Student: A tryptophan stands out on the helical face of this target, a hemoglobin-like protein from Corynebacterium callunae. We begin with these two chains.

Target: MTVPENFYDAVGGEETFSLIVHRFYEQVRTDDILGPMYPPDDWEGAEQRLKMFLAQYWGGPSDYSEQRGHPRLRMRHAHFPIGVTAAQRWLELMDKAMQDVDITPEQHEAIWDHMLRVADMLINSNPDPHEKR

Starting minibinder: SEAEEGFRYIMTFARIAYLVRKKSAKSEAEKERILRRYLALRAEFLEKWAKKIGVSAEEIQRMGDEIVREFREEHGDGQ

A model of the two together, with the target as the first chain:
């Protein structure tokens, strides 16, 4: 393709988002704030759900919505709202995960702006936070 | 009030987003771009929120003035 058909493909598609999401969850697993919010046997599931959500948002595969109706990014210990402190840590680890990715500064900032909206959605959570964003 | 809570949330979240990104910035030009994006994000969130709940520009200004006053009482030389 000489012209990208959508943003997802333009930034490297599944390869780029798989890299970012993998780097993110490698940090989350050992994080003292975020790690305890996930069941210990759900790390691969968490990684796949976020990857599919991001792909759908940026114009990639839409299988997540068709299967589930609405995207959901669930933490297993959702009896606690994520809170501002957890959102700050989430953004810190996501910022690190996005370092040295082979994308333009403009593409980086676009993806980052969406990550801010994801973190905002998690702070304003009820049982299905992504339905409202 | 609910309006004040929503305003404080937006101001806090936007400040966190700015501080996280600023910490990883490698140049003054990058810091300036980050600041501009933070201000744009904050304005967008405030505008959408204000339309959703019917808050006026005057109410936003008053809530901003209150946050500045409280910050000075907590971190300035006020007692």
């Amino acid at each position: 393709m000489t012209v990208p058909e959508n943003f997802y493909d333009a930034v490297g598609g599944e390869e780029t988002f798989s890299l970012i999401v993998h780097r993110f969850y490698e940090q989350v697993r050992t994080d003292d704030i975020l790690g305890p919010m996930y069941p210990p046997d759900d790390w691969e599931g968490a990684e796949q759900r976020l990857k599919m959500f991001l792909a759908q948002y940026w114009g990639g595969p839409s299988d997540y919505s068709e299967q589930r109706g609405h995207p959901r990014l669930r933490m297993r210990h959702a009896h606690f709202p994520i809170g501002v402190t957890a959102a700050q840590r989430w953004l810190e680890l996501m910022d690190k995960a996005m370092q040295d990715v082979d994308i333009t500064p403009e593409q980086h900032e676009a993806i980052w702006d969406h990550m801010l909206r994801v973190a905002d959605m998690l702070i304003n959570s009820n049982p299905d936070p992504h339905e409202k964003r | 009030s609910e309006a004040e809570e929503g305003f404080r949330y937006i101001m806090t979240f936007a400040r966190i987003a700015y501080l996280v990104r600023k910490k990883s910035a490698k140049s003054e030009a990058e810091k300036e771009r980050i600041l501009r994006r933070y201000l744009a994000l904050r304005a967008e969130f405030l505008e959408k929120w204000a339309k959703k709940i019917g808050v006026s520009a005057e109410e936003i200004q008053r809530m901003g003035d209150e946050i500045v006053r409280e910050f000075r009482e907590e971190h300035g030389d006020g007692q």

What surrounds that tryptophan?

Tutor: The target's Trp112 shares the site with greasy Leu91 and Leu116 and charged Glu109, Asp113, Arg117 and Asp120, all facing the binder's first two helices. The binder ends at position 79, so every higher number here belongs to the target. All structures are modeled, and every verdict on binding is a prediction from those models, not a measurement.

Student: What happens in the first trial, L41Y + E74K?

Tutor: Predicted binding is stronger, and both substitutions carry forward. In the binder's second helix, Leu41 only grazes Leu116, whereas the larger tyrosine rests against Leu116 and Arg117. Position 74, in the third helix, has no lasting target contact either way. Tyr9 and Phe45 lose some packing, and neither substitution can be credited alone.

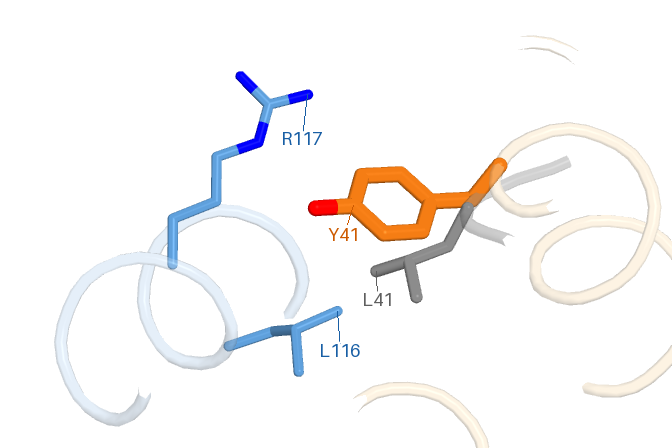
L41Y beside Leu116 and Arg117, with the old side chain gray, the new one orange and target residues blue. These views use one predicted model apiece and draw its polar contacts as dashes; the text follows the consensus of the predictions, so the two can differ.

Student: What does G78L add to that?

Tutor: It comes out ahead in the prediction and joins the best design so far. Neither residue at this loop position holds on to the target here. Elsewhere, Tyr9 gains packing with Ile82 and Ile123, and Ile16 with Ala87, while Arg33 loses a salt bridge to Glu109. The benefit may be indirect, perhaps from replacing a very flexible glycine.

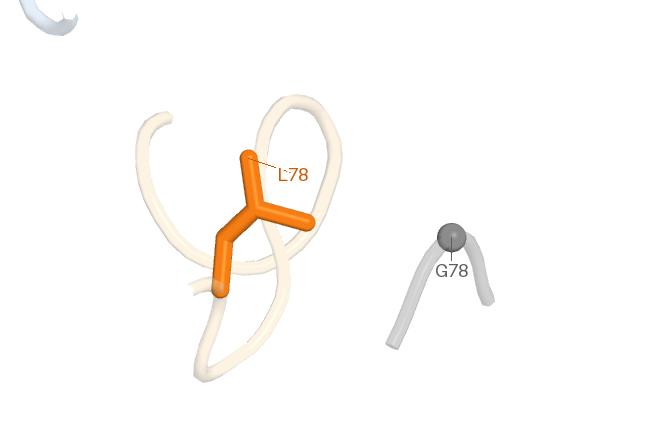
G78L, with the old binder laid onto the new pose and no target residue close enough to draw.

Student: How about F13E + H75L?

Tutor: Computed binding goes down sharply, so the pair is dropped. Phe13, in the first helix, nestles among Ala87, Trp90, Leu91, Leu116 and Ala119, while His75 leans on Val84. The variant has no reliable placement. A charge in that greasy pocket is a likely cause, though H75L may contribute.

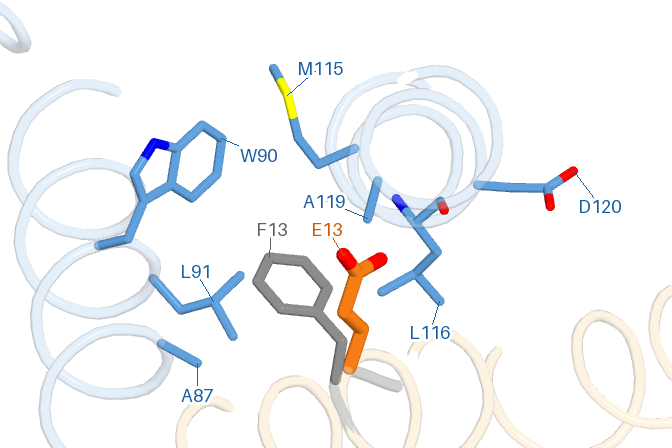
F13E laid onto the earlier pose, near Trp90, Leu91 and Leu116.

Student: And R37S + Y41L?

Tutor: This pair is far superior by the score and becomes the best design so far, alongside E74K and G78L. In the second helix, Arg37 gives up salt bridges to Glu109 and Asp113, and serine just brushes Asp113. The restored Leu41 reaches Leu116 and Arg117, where tyrosine was by now meeting only Leu116. Phe45 gains both those partners and Arg21 gains His108, though Tyr9 loses Ile82. Smaller side chains may let the helix settle better, but their separate effects are unknown.

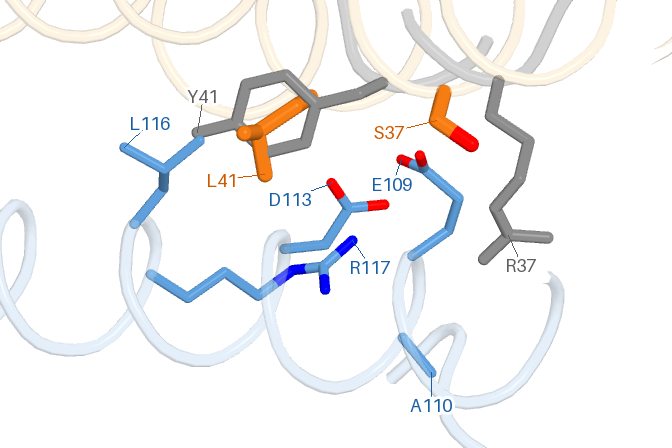
R37S + Y41L facing Glu109, Asp113, Leu116 and Arg117.

Student: What comes of A14L + K22R?

Tutor: Predicted binding is about the same, so neither is kept. Both lie in the first helix. Position 14 only skims Leu116 even as leucine, and position 22 has no stable partner with either basic side chain.

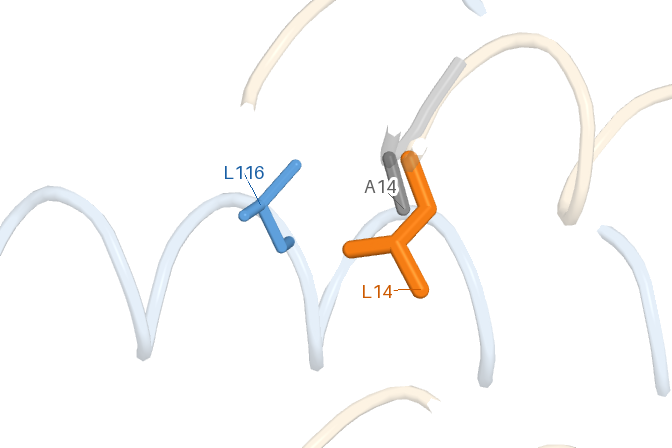
A14L next to Leu116.

Student: What about I34R + H75E?

Tutor: The variant comes out far behind in the prediction and is discarded. Ile34, in the second helix, grazes Glu109, and arginine does little more than skim it and His108. Glu75 loses the histidine's contact with Val84. The binder also shifts: despite new contacts, including a Tyr9 hydrogen bond to Asp120, Tyr9 loses its bond to the Pro81 backbone and Ile10 leaves Ala119 and Asp120. A charge may suit Val84 poorly, but either substitution could be responsible.

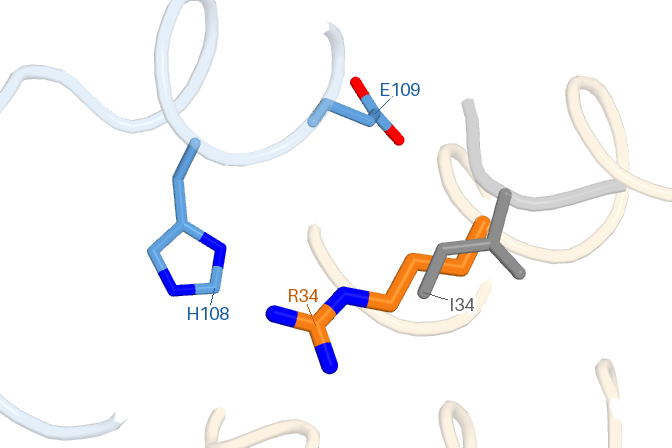
I34R near His108 and Glu109.

Student: What does K48M do?

Tutor: It is level by the score and is not adopted. Lys48, in the second helix, forms a salt bridge with Asp120, which neutral methionine hardly reaches. Lys52 gains a hydrogen bond to Asn124, while Phe45 loses packing with Leu116 and Arg117. The bridge appears dispensable.

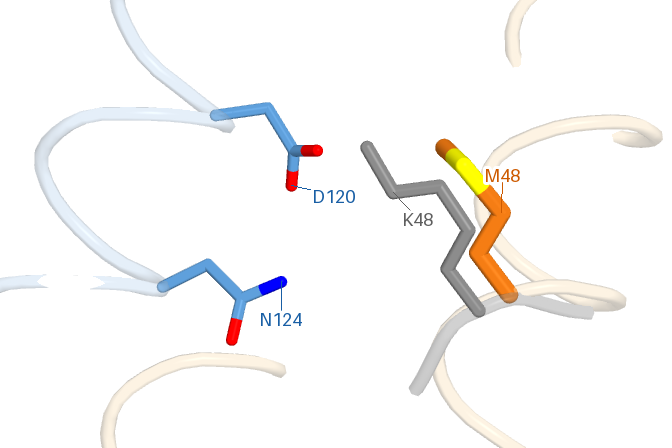
K48M beside Asp120 and Asn124.

Student: And S37N?

Tutor: Computed binding holds steady, so serine stays. Asparagine turns a glancing contact with Asp113 into a hydrogen bond. Such a bond may merely replace ones to water, giving little net gain.

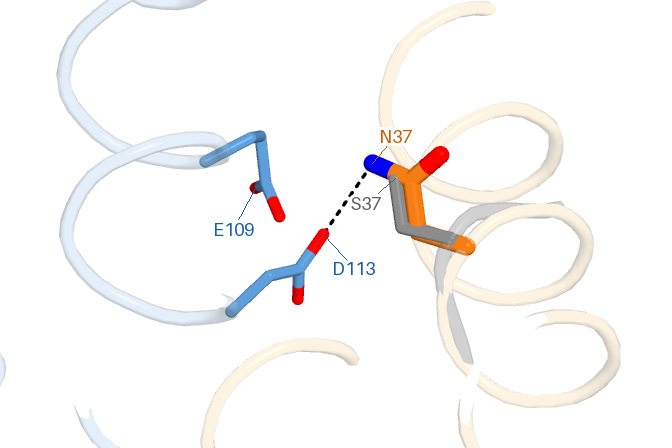
S37N near Glu109 and Asp113.

Student: How does I16S fare?

Tutor: It is predicted to bind far worse and is rejected. Ile16, in the first helix, fits against Val84, Ala87, Gln88 and Leu91, and with serine the model finds no dependable arrangement. A small polar side chain probably cannot cover this largely nonpolar patch.

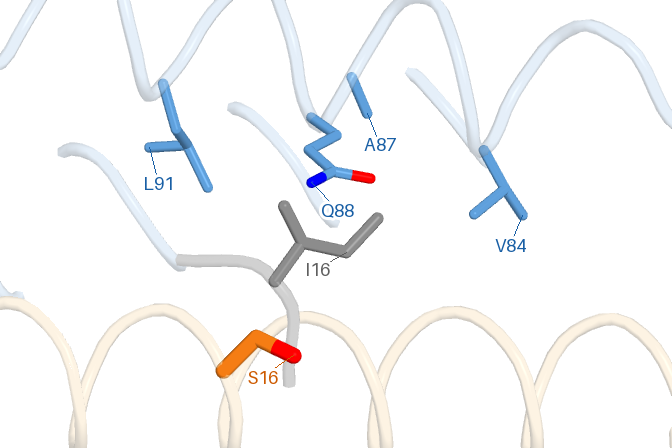
I16S facing Val84, Ala87, Gln88 and Leu91.

Student: What about F45A?

Tutor: Predicted binding is much weaker, so phenylalanine remains. From the second helix, its ring lies across Leu116, Arg117 and Asp120, and even charged residues offer carbon stems to rest on. The alanine variant cannot be placed with confidence, presumably because a methyl group leaves that surface uncovered.

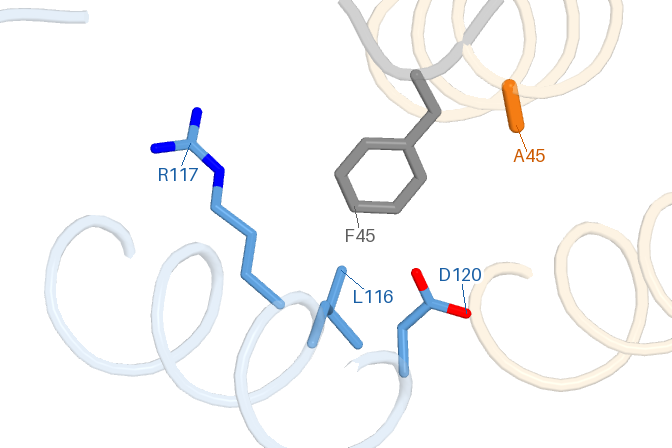
F45A opposite Leu116, Arg117 and Asp120.

Student: What happens with K48I?

Tutor: The prediction is essentially unchanged, and Lys48 stays. Isoleucine trades the salt bridge for faint contact with Asp120 and Asn124, and Phe45 slips off Leu116. As with methionine, losing the charge seems to cost little.

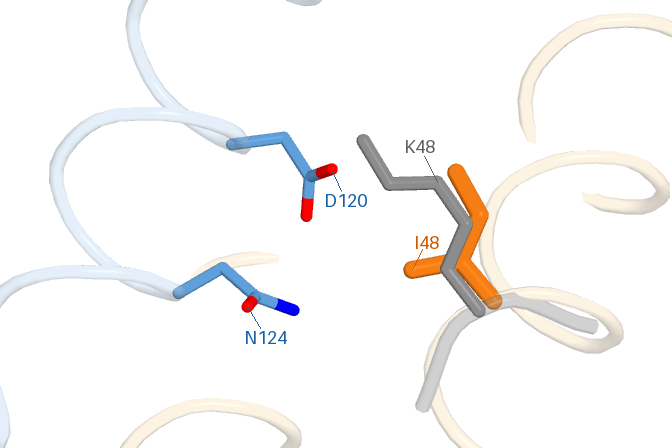
K48I near Asp120 and Asn124.

Student: And the charge reversal R33E?

Tutor: It comes out about even and is left aside. In the second helix, Arg33 only brushes Pro105 and Glu106, and glutamate only brushes Glu109. Phe45 loses packing with Leu116 and Arg117. Position 33 is probably too peripheral for its charge to matter much.

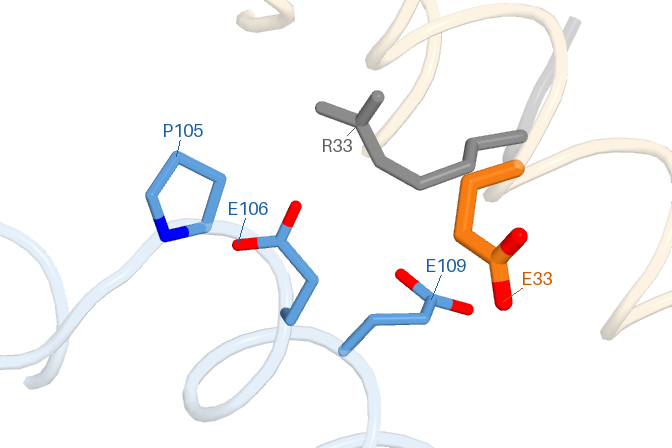
R33E near Pro105, Glu106 and Glu109.

Student: How about I53L + H75Y?

Tutor: Computed binding scarcely moves, so neither carries forward. Position 53, in the second helix, has no persistent target contact before or after. Tyr75 leans on Val84 just as histidine does, suggesting that either ring can serve.

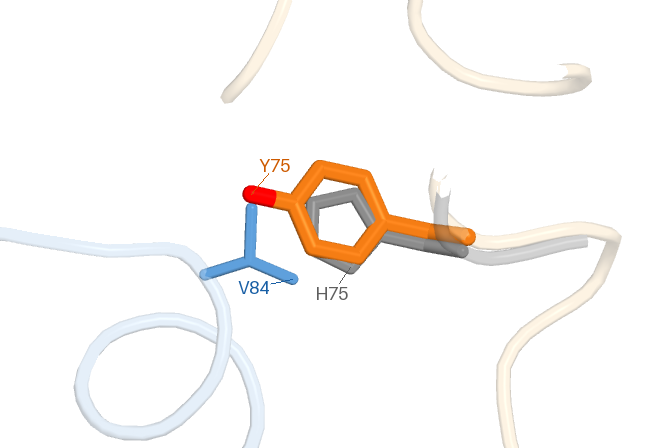
H75Y beside Val84.

Student: What comes of I16Y + I34K?

Tutor: The pair is far inferior by the score and is dropped. Tyr16 keeps Gln88 and Leu91 but loses Val84 and Ala87. Lys34 turns a slight touch on Glu109 into a salt bridge, and Tyr9 gains Ile82, yet Val20 loses Leu91, Arg21 loses His108 and Phe45 loses Leu116. The bulky ring may pry the surfaces apart, although the lysine cannot be cleared of blame.

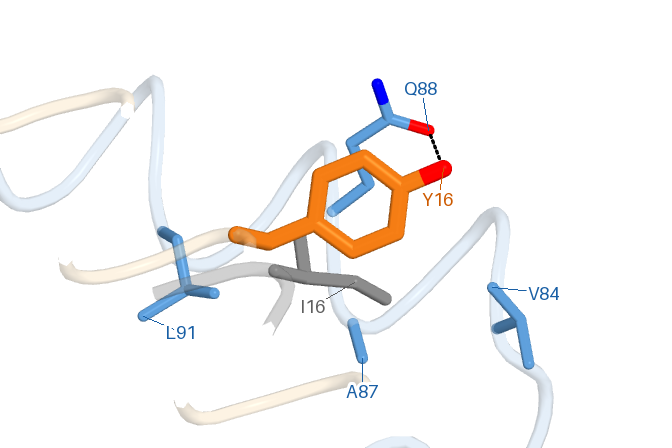
I16Y against Val84, Ala87, Gln88 and Leu91.

Student: And K23E + L78I?

Tutor: It is predicted to bind much worse, so both are discarded. In the best design so far, Leu78 rests on Gln88, while Lys23, in the first helix, has no steady partner. The variant yields no trustworthy pose. Glu23 might repel nearby Glu92, or isoleucine's branching might disturb the loop, but the contacts do not settle it.

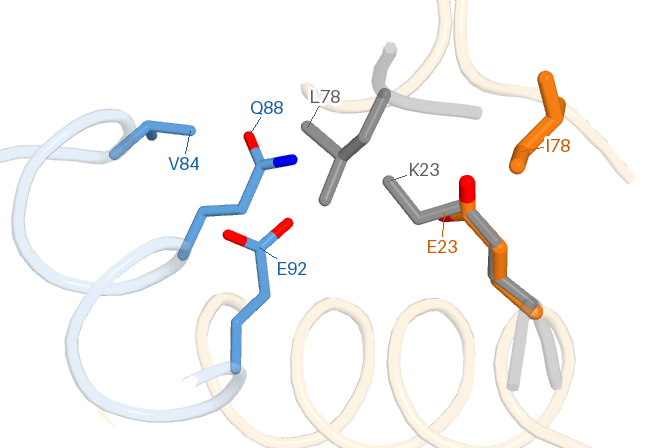
K23E + L78I laid onto the earlier pose, near Val84, Gln88 and Glu92.

Student: What does I16V do?

Tutor: Predicted binding is about equal, and isoleucine is retained. Valine loses Val84 but still meets Ala87, Gln88 and Leu91. Taken with serine and tyrosine, this suggests a preference for a compact, branched, nonpolar side chain.

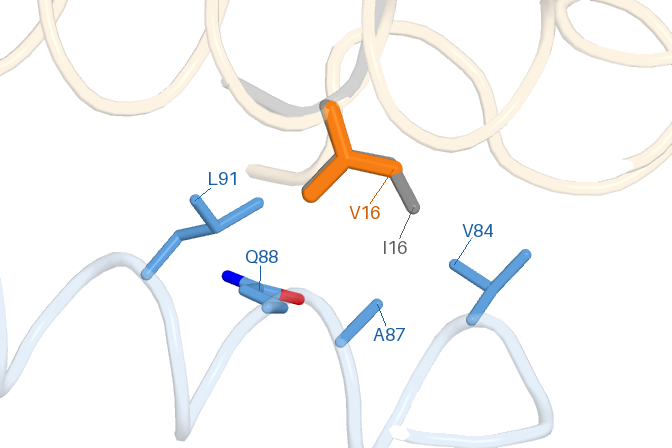
I16V facing Val84, Ala87, Gln88 and Leu91.

Student: What about E2W?

Tutor: It comes out neither ahead nor behind, so Glu2 stays. At the start of the first helix, glutamate touches Pro129. Tryptophan spreads over Pro127, Asp128 and Pro129 and hydrogen bonds to the Asn126 backbone. The contacts do not explain why this brings no gain.

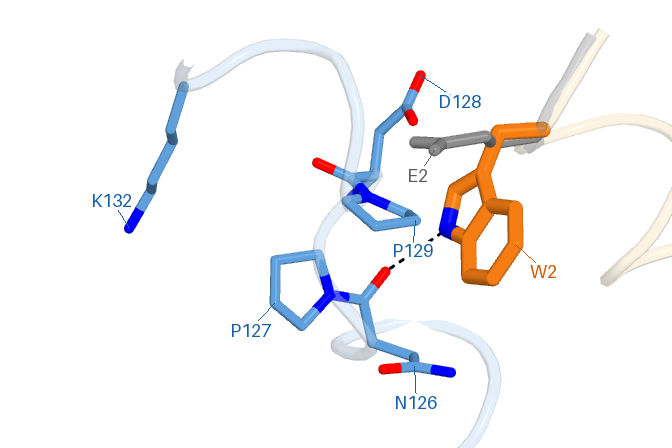
E2W alongside Asn126, Pro127, Asp128 and Pro129.

Student: How does F45Q fare?

Tutor: Computed binding goes down steeply, and the substitution is rejected. The ring that covers Leu116, Arg117 and Asp120 is gone, and no convincing pose emerges. Glutamine is longer than alanine but does not rescue the position, which suggests that it needs a broad nonpolar face.

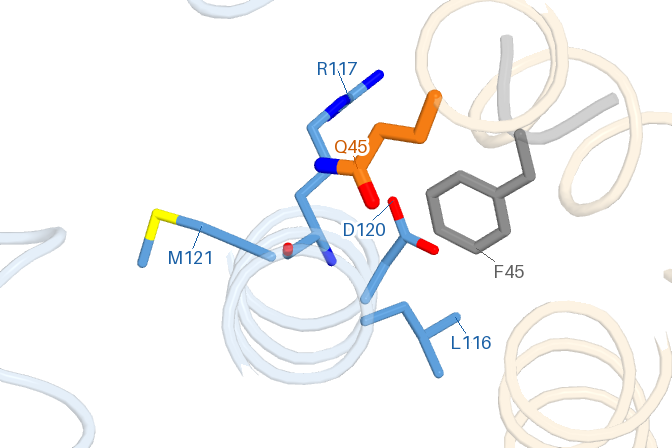
F45Q laid onto the earlier pose, near Leu116, Arg117 and Asp120.

Student: And Y9A + L78A?

Tutor: Predicted binding is far weaker, so neither is kept. Tyr9, in the first helix, sits against Phe80 and Ile123 and hydrogen bonds to the Pro81 backbone, whereas alanine only grazes Ile123. Ala78 lets go of Gln88. Arg33 gains Glu109, but Phe13 loses Trp90, Phe45 loses Arg117 and Phe71 loses Val84. Trimming both side chains seems to loosen the wider interface, in unknown shares.

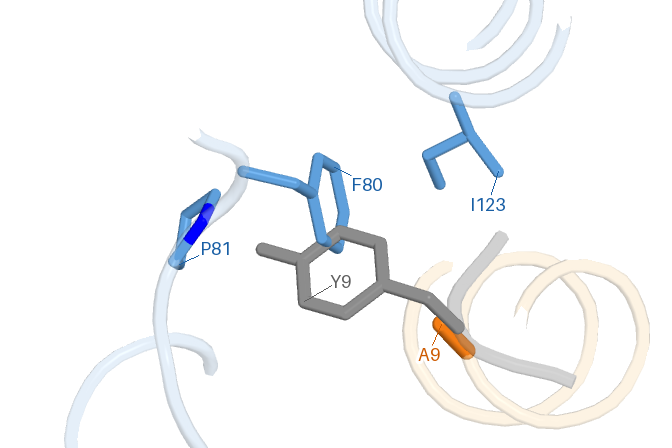
Y9A near Phe80, Pro81 and Ile123.

Student: Which design is best overall?

Tutor: The one from the fourth trial, which differs from the start by R37S + E74K + G78L. It is predicted to bind far better than the start, with a confidently modeled interface.

Final design: SEAEEGFRYIMTFARIAYLVRKKSAKSEAEKERILRSYLALRAEFLEKWAKKIGVSAEEIQRMGDEIVREFREKHGDLQ

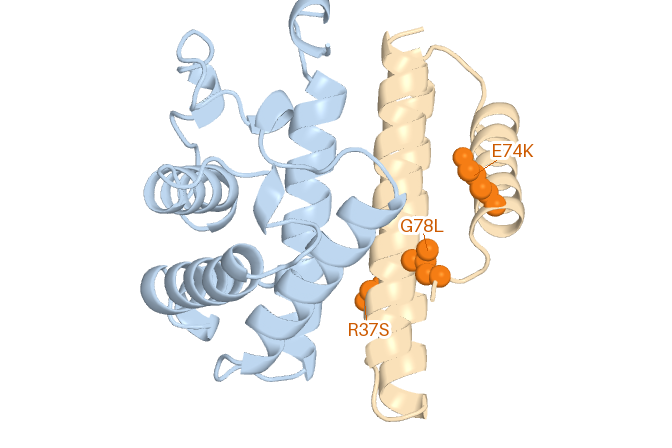
The final complex, with the target pale blue, the binder pale orange and side chains that differ from the start as orange spheres.

Student: So what does this target want from a binder?

Tutor: The predictions favor a well-fitted nonpolar core. Single substitutions give the clearest evidence: the binder needs a compact hydrophobe at 16, isoleucine or valine, against Ala87, Gln88 and Leu91, and a broad one like Phe45 across Leu116, Arg117 and Asp120. Leucine is favored over glycine at 78. Paired substitutions support, less directly, Phe13 in the pocket by Trp90, Tyr9 by Phe80 and Pro81, a ring at 75 against Val84, and a small polar residue at 37 together with Leu41.

Around that core, the binder's Arg21 meets Trp112 and pairs with Asp95 and Glu109, and Glu44 pairs with Arg117, though neither is tested. Changing the charge at 33 or 48, or adding contacts at 2 or 37, makes little predicted difference. The predictions argue against small or polar replacements for Ile16 and Phe45 and, more tentatively, against a bulky ring at 16, a charge at 13 or 75, or a basic residue at 34.